# Side-chain swaps in a nanobody against a relaxase domain protein

The target was a relaxase/mobilization nuclease domain-containing protein from Eubacteriales, possibly a single domain of it.

Target sequence: MAVNKTINKRTNTHGAMRNCIEYVLRQDKTSELLTYVTGPYCHNEINYDLVYRTFLEEKKMWNKDTGRMYAHNIISWHKDEQITPEQAFEFGKEFAENWFSGFQTLVAVHKDKDHIHCHLVTNSVSYEDGRK

Starting nanobody: QVQLQESGGGSVQPGGSLTLSCAASGYTEEKGMAGWFRQAPGKENEGVAAISASGGLATYADSVKGRFTISRDNAKDTVYLRMNSLKPEDTAIYYCASRARNRVTGRTSTYWGQGTQVTVSS

Predicted starting complex, target first:
Amino acid sequence: MAVNKTINKRTNTHGAMRNCIEYVLRQDKTSELLTYVTGPYCHNEINYDLVYRTFLEEKKMWNKDTGRMYAHNIISWHKDEQITPEQAFEFGKEFAENWFSGFQTLVAVHKDKDHIHCHLVTNSVSYEDGRK
Amino acid sequence: QVQLQESGGGSVQPGGSLTLSCAASGYTEEKGMAGWFRQAPGKENEGVAAISASGGLATYADSVKGRFTISRDNAKDTVYLRMNSLKPEDTAIYYCASRARNRVTGRTSTYWGQGTQVTVSS
């Protein structure tokens, strides 16, 4: 049974958003990095700077560069659930499209000793209509 | 094209159970992940559970883990949410959402039902 957990931060700033994106994309231990970004951007290349800039550009386009900057969710499977990183990745991509439809979401799978984690970092402003 | 209709809501006492259903019509062979969401008065929309297109994988919000079970019957184009051990905090309007491919445009979109009220109070 997978559990989706929302990570709450006291401050939710541009710097926190940048650091979160960088962390999620810089995991270089134990995994083949499985990454994907929903929405209309980053189709040819996924790196932290490009993802961060597209998040910012969306906020600027809709003039909604205040308040909450992003959301961070983690879906976790215990090692005993017999799921592969690739299966977790496919589920995570579909989950982002379902739960964060219309919002650019970075999806990345990390594996640690006891768990597989699917990280989801979601922009606070929709690329469809600028809603928050 | 795709239309979703929730049913099964109502009022129960704490500790009670309800099963919500979401019947879909107009589906094509390209149905995707489905989910249940809820909105309590004065609160933002919260995802509750999601299930893969095949029904083989599901995830739950931490607040409902162990109490709620999502399932689907693809032969009937219906998604279920079995809710046990209900608490007053579960009081909300529950919405189902499903991804499906629009055959006219070829685009995959998320479709929403109109919602069904669940009230948990003594």
């Amino acid at each position: 049974m997978a559990v989706n957990k929302t990570i709450n931060k006291r401050t939710n700033t541009h710097g926190a958003m940048r650091n979160c994106i960088e962390y999620v994309l810089r995991q270089d231990k134990t995994s083949e990095l499985l990454t994907y970004v929903t929405g209309p951007y980053c189709h040819n290349e996924i790196n932290y700077d490009l993802v961060y800039r597209t998040f910012l550009e969306e906020k600027k386009m809709w003039n909604k560069d205040t308040g909450r900057m992003y959301a961070h969710n983690i879906i976790s499977w215990h090692k005993d659930e017999q799921i592969t990183p690739e299966q977790a990745f496919e589920f995570g991509k579909e989950f982002a499209e379902n739960w964060f439809s219309g919002f650019q979401t970075l999806v990345a799978v990390h594996k640690d000793k006891d768990h597989i984690h699917c990280h989801l970092v979601t922009n606070s402003v929709s690329y469809e209509d600028g809603r928050k | 094209q795709v239309q979703l209709q929730e049913s099964g809501g109502g009022s129960v006492q704490p500790g009670g159970s309800l099963t919500l259903s979401c019947a879909a019509s107009g589906y094509t062979e390209e149905k995707g992940m489905a989910g249940w969401f809820r909105q309590a008065p004065g609160k933002e929309n919260e995802g509750v559970a999601a299930i893969s297109a095949s029904g083989g994988l599901a995830t739950y919000a931490d607040s409902v883990k162990g109490r709620f079970t999502i399932s689907r019957d693809n032969a009937k184009d219906t998604v279920y949410l079995r809710m046990n051990s209900l608490k007053p905090e579960d009081t909300a309007i529950y919405y189902c959402a499903s991804r499906a491919r629009n055959r006219v445009t070829g685009r995959t979109s998320t479709y929403w039902g109109q919602g069904t009220q669940v009230t948990v109070s003594s």

The target's site combined a helical stretch (Phe91, Glu94, Phe95, Glu97, Asn98, Trp99) with strand residues Asn4, Ile75 and Trp77 and loop residues Ala2, Ile83 and Ser101. Numbering is sequential along each chain, not by an antibody scheme. Nothing was measured in the lab: every structure and outcome was computed.

## 1. T110N

Relative to the starting design, T110N seemed to favor complex formation in the prediction. In CDR3, Thr110 had made no steady contact, whereas Asn110 hydrogen-bonded to the backbone of target Glu97 and Asn98, probably because its amide reached farther. This mutant became the running best.

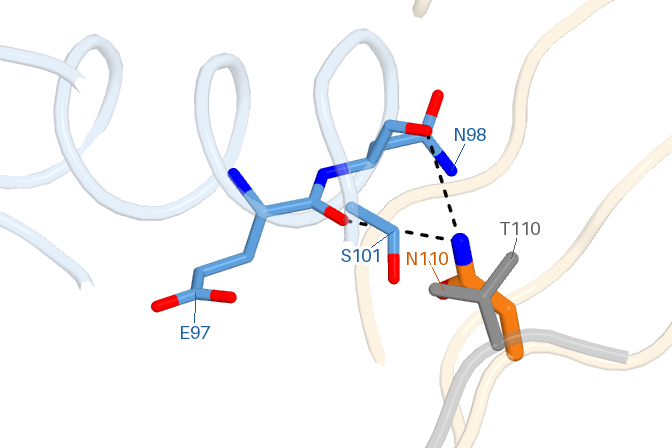
T110N, with the old side chain gray, the new one orange, and target Glu97, Asn98 and Ser101 blue. Each close-up shows one of several predicted models, with close polar atoms joined by dashes; the discussion ignores those that don't recur across predictions.

## 2. L57Y

The predicted effect of L57Y on binding was strongly unfavorable. In CDR2, Leu57 had rested against target Ile83 and Phe91; with tyrosine, the nanobody could not be placed reliably. The larger, polar-tipped ring may have suited this hydrophobic patch poorly.

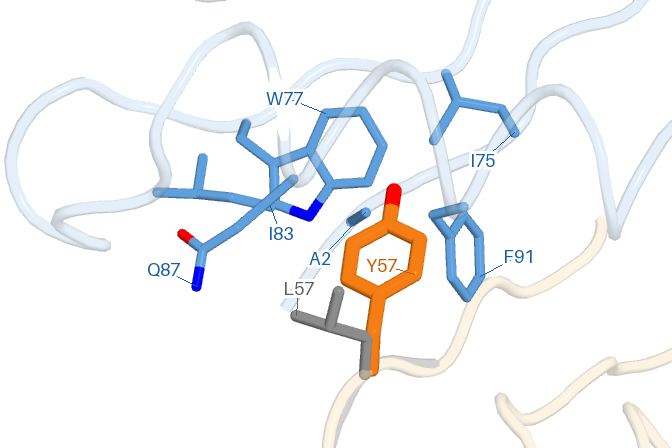
L57Y laid onto the earlier pose, near target Trp77, Ile83 and Phe91.

## 3. G35L, A53V, T59S, N110W

With G35L, A53V, T59S and N110W, target recognition was expected to deteriorate sharply. No dependable complex emerged. Binder Thr59 and Asn110 had both hydrogen-bonded to the target backbone, while Gly35 and Ala53 had made little contact, but no single swap could be blamed.

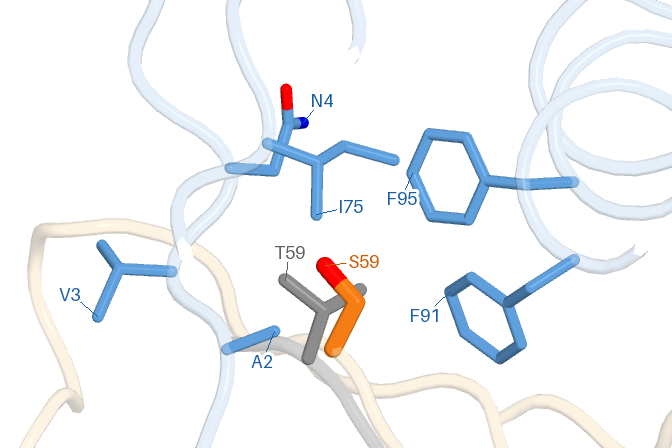
T59S, one of this mutant's swaps, beside target Ala2, Asn4, Ile75 and Phe95.

## 4. T59F

For T59F, predicted binding strength shrank greatly. In CDR2, Thr59 had bonded to the backbone of target Ala2 and Asn4 while touching Ala2, Ile75, Phe91 and Phe95. Phenylalanine left the placement uncertain, perhaps because it added bulk while removing the hydroxyl.

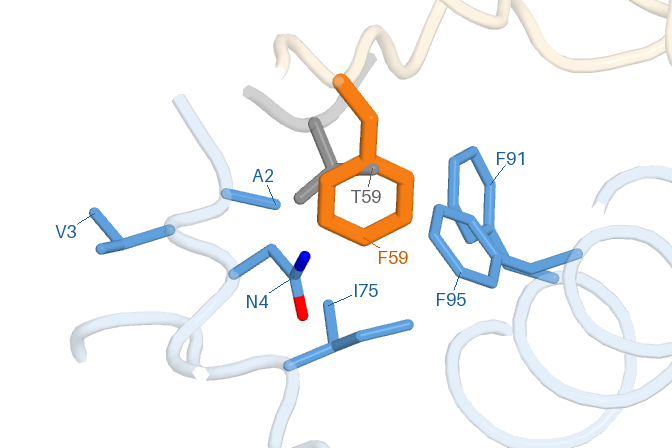
T59F among target Ala2, Asn4, Phe91 and Phe95.

## 5. T59S

Relative to the running best, T59S alone was predicted to disfavor complex formation heavily. Binder Ser59 still touched target Ala2 and Phe91 but lost Ile75, Phe95 and the backbone hydrogen bonds. Threonine's methyl group probably both filled space and oriented the hydroxyl.

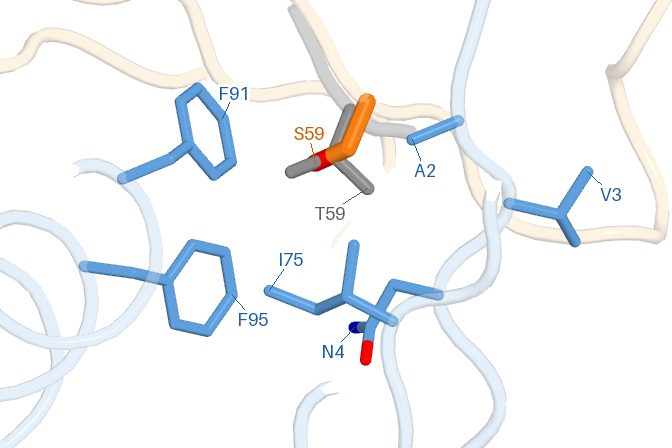
T59S with target Ala2, Ile75, Phe91 and Phe95.

## 6. L57W

The computed effect of L57W on binding was very unfavorable. Leucine's fit against target Ile83 and Phe91 gave way to an unresolved complex. As with tyrosine, a large aromatic seemed hard to accommodate.

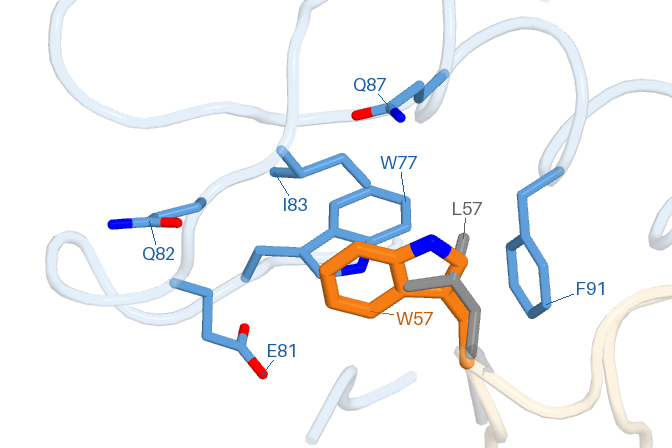
L57W near target Trp77, Ile83, Gln87 and Phe91.

## 7. L57K

With L57K, recognition was predicted to deteriorate. The nanobody adopted a different pose, in which Lys57 formed a salt bridge with target Asp129 instead of covering Ile83 and Phe91. The charge pair apparently did not repay the loss of the earlier arrangement.

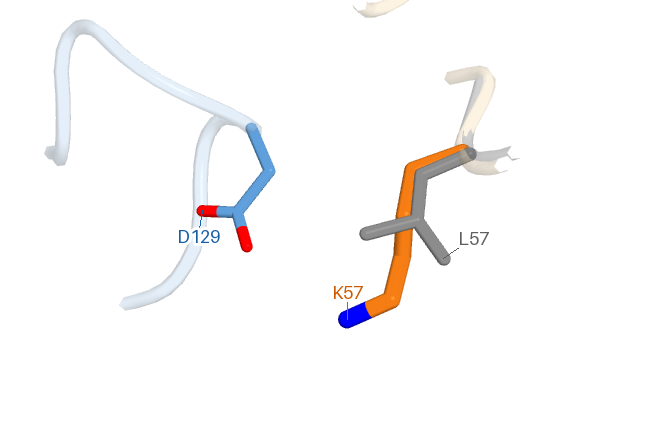
L57K and target Asp129, with the old binder laid onto the new pose.

## 8. A50T, L57K, A58L, R99K

For the mutant combining A50T, L57K, A58L and R99K, modelled binding fell steeply, with no credible placement. Binder Ala50 had lain against target Phe95 and Trp99, Arg99 had engaged Glu97 and Asn98, and Ala58 had been peripheral. L57K had hurt alone; the other swaps' shares remained unknown.

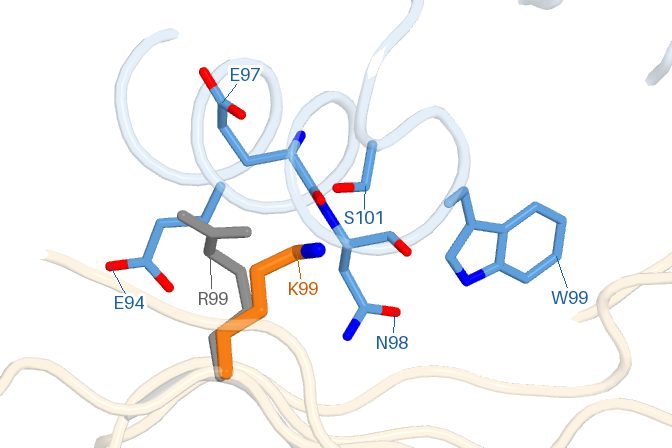
R99K laid onto the earlier pose, near target Glu94, Glu97 and Asn98.

## 9. A97K

Against the running best, A97K appeared to favor the computed complex. In CDR3, Ala97 had only grazed target Asn98. Lys97 lay against it and hydrogen-bonded to its backbone and to target Ser101, as suits a long side chain ending in a donor. The swap joined T110N in the running best.

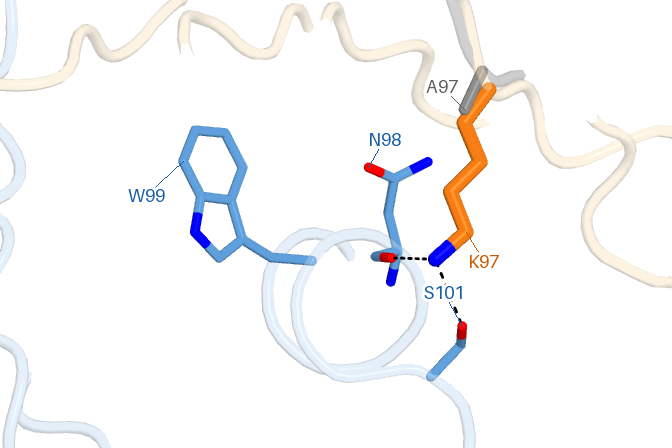
A97K beside target Asn98, Trp99 and Ser101.

## 10. R99L

The predicted effect of R99L was favorable. Binder Arg99 had by now only brushed the helix, whereas Leu99 settled against target Glu94 and Glu97, presumably along their carbon stems. Binder Arg101 gained a salt bridge to Glu97, although Met33 lost its backbone bond to target Asn98. R99L was carried forward.

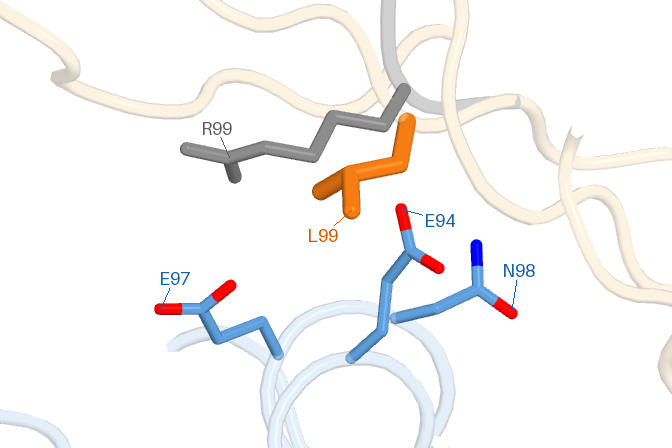
R99L with target Glu94, Glu97 and Asn98.

## 11. L57I, K97A, T108W, N110T

With L57I, K97A, T108W and N110T, recognition was expected to continue about unaltered. Binder Ile57 retained leucine's partners. The hydrogen bonds from Lys97 and Asn110 vanished, but Trp108 met target Asn98 and Ser101, and backbone bonds formed elsewhere, possibly compensating. None of these swaps was kept.

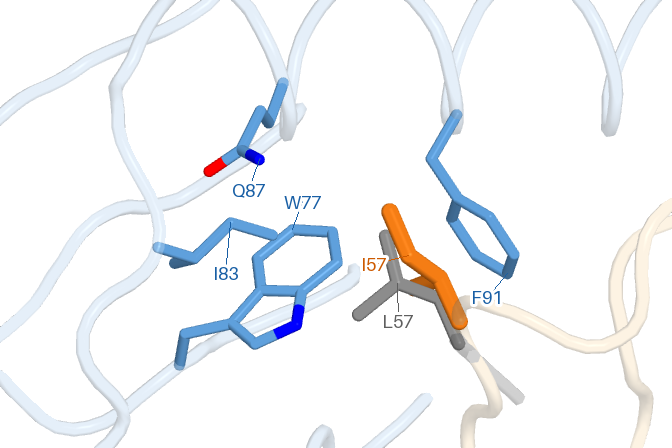
L57I near target Ile83 and Phe91.

## 12. A50D

For A50D, predicted binding strength dropped drastically, and no reliable complex was found. Ala50, in CDR2, had faced target Phe95 and Trp99, where burying a carboxylate would probably be costly.

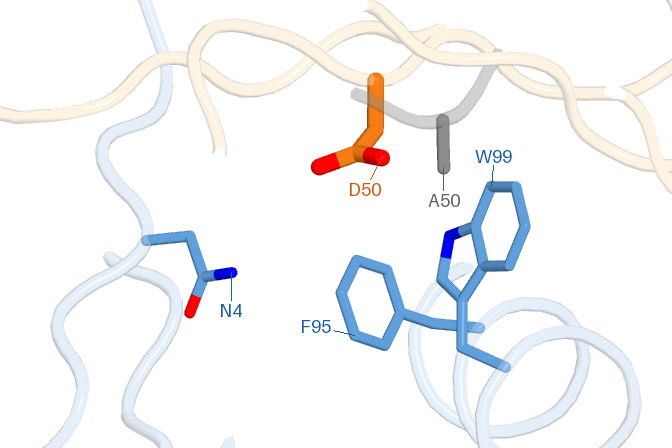
A50D facing target Asn4, Phe95 and Trp99.

## 13. K97L

Relative to the running best, K97L strongly disfavored the modelled complex. Binder Leu97 touched target Asn98 but lost lysine's hydrogen bonds to its backbone and to Ser101. Since alanine had been workable here, a branched, greasy group at this polar spot may have added its own penalty.

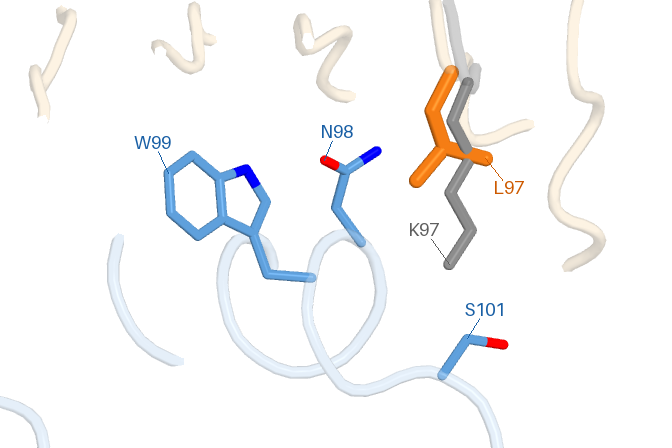
K97L beside target Asn98, Trp99 and Ser101.

## 14. A58K

The computed effect of A58K was essentially null, and it was not adopted. Binder residue 58 bonded to target Ala2 backbone to backbone both before and after, an interaction needing no particular side chain.

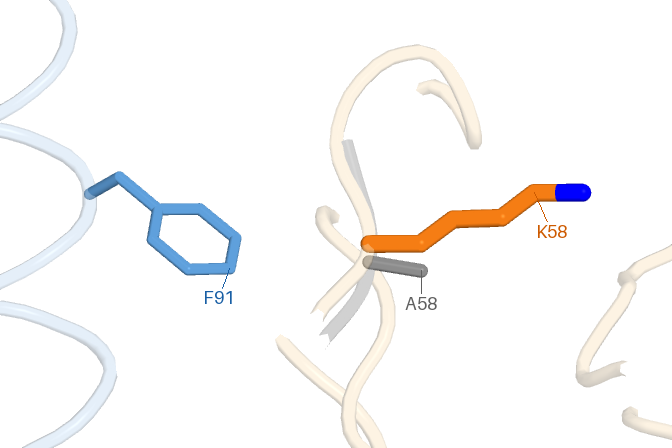
A58K with target Phe91.

## 15. A50Q, L57N, T59G, T108P

With A50Q, L57N, T59G and T108P, predicted recognition deteriorated severely. Binder Gln50 gained a hydrogen bond to target Asn4, and Pro108 reached Glu97. However, Asn57 lost target Ile83, and Gly59 gave up nearly everything threonine had held. Thinner hydrophobic packing was a plausible cause, though no swap was isolated.

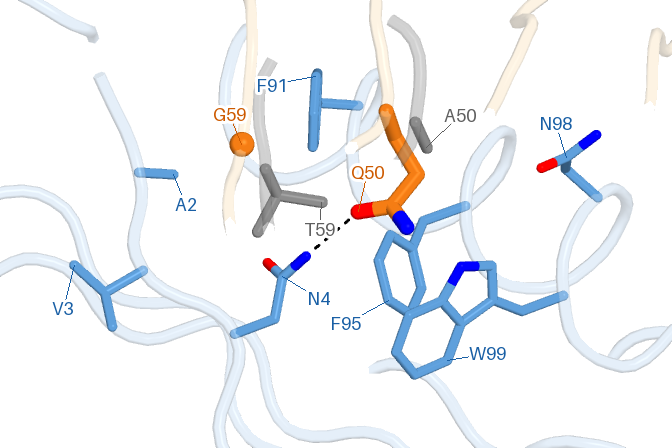
T59G and A50Q among target Asn4, Phe91, Phe95 and Trp99.

## 16. N110L

For N110L, predicted binding strength persisted at about the same level. Binder Leu110 traded hydrogen bonds with target Glu97 and Asn98 for packing against Asn98. Lys97 and Arg101 also lost their polar links, perhaps offset by new contacts to Asn98 from binder Met33, Phe37 and Leu99. Asn110 stayed.

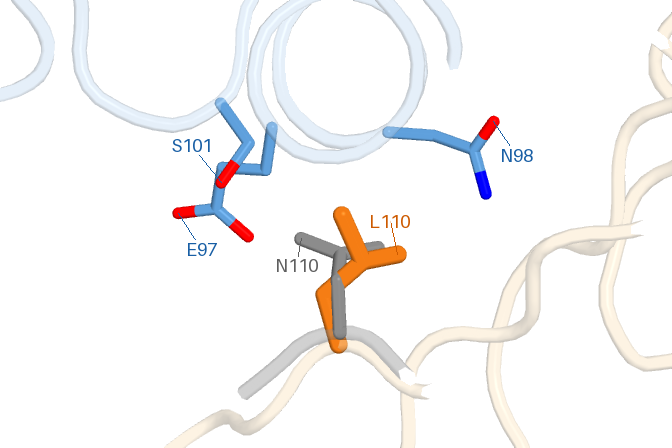
N110L near target Glu97, Asn98 and Ser101.

## 17. A34S, G35S, T59Y, T108I

Relative to the running best, A34S, G35S, T59Y and T108I together were predicted to favor complex formation, and all were kept. In CDR1, Ser35 hydrogen-bonded to target Asn98 and touched Trp99, while Ser34 stayed marginal. Binder Ile108 met target Glu97.

Tyr59 gave up threonine's bonds to the target backbone but spanned Asn4, Ile75, Phe91, Phe95 and Trp99, a largely hydrophobic surface suited to a ring. The contacts did not explain why phenylalanine had fared so differently; tyrosine's hydroxyl or the accompanying swaps may have mattered.

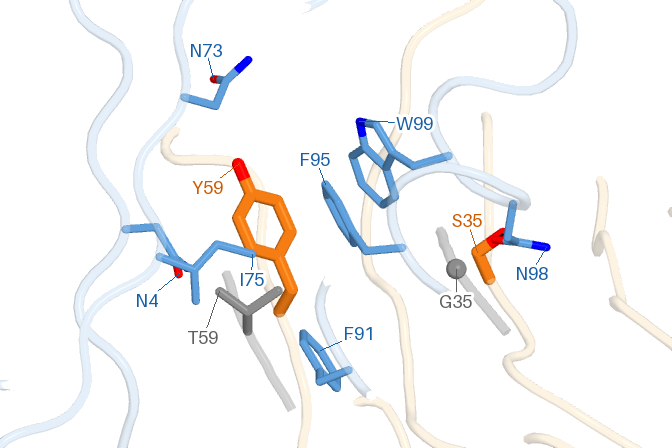
T59Y and G35S with target Ile75, Phe91, Phe95, Asn98 and Trp99.

## 18. S34Y

The predicted effect of S34Y on binding was about null. Binder Ser34 had scarcely reached target Asn98, and Tyr34 made no lasting contact, suggesting a position outside the working interface. Ser34 remained.

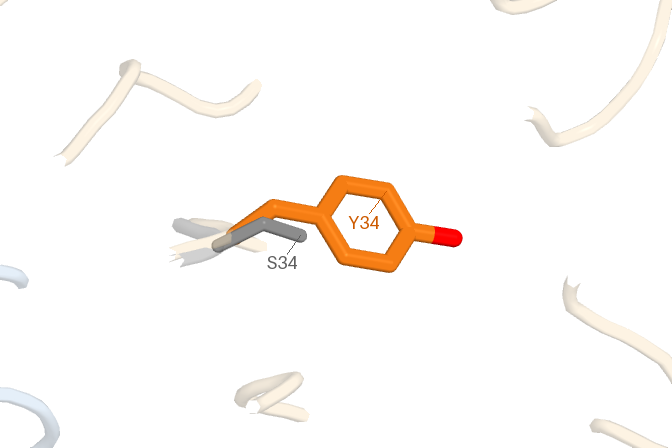
S34Y, with no target residue close enough to draw.

## The final design and what the target wants

The overall best was mutant 17, predicted to bind far better than the start. It carried A34S, G35S, T59Y, A97K, R99L, T108I and T110N.

Final sequence: QVQLQESGGGSVQPGGSLTLSCAASGYTEEKGMSSWFRQAPGKENEGVAAISASGGLAYYADSVKGRFTISRDNAKDTVYLRMNSLKPEDTAIYYCKSLARNRVTGRISNYWGQGTQVTVSS

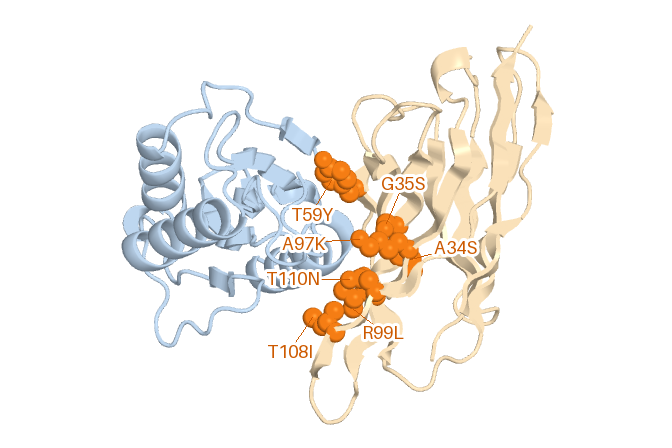
The final complex, target pale blue and binder pale orange, with side chains that differ from the start as orange spheres.

The predictions favored close hydrophobic cover of target Ile83, Phe91, Phe95 and Trp99. On the binder, that meant alanine at 50, leucine or possibly isoleucine at 57, and threonine at 59, or tyrosine alongside its companion swaps. Binder Met33, Phe37 and Ser52 also lined this patch but were never varied.

Around target Glu94, Glu97, Asn98 and Ser101, the predictions favored hydrogen-bonding side chains (binder Ser35, Lys97, Asn110) beside aliphatic ones (Leu99, Ile108), though Ser35 and Ile108 were never tested alone. Binder position 110 also accepted leucine, 34 tyrosine and 58 lysine.

They argued against large aromatics or lysine at binder position 57, aspartate at 50, leucine at 97, and a lone swap to serine or phenylalanine at 59.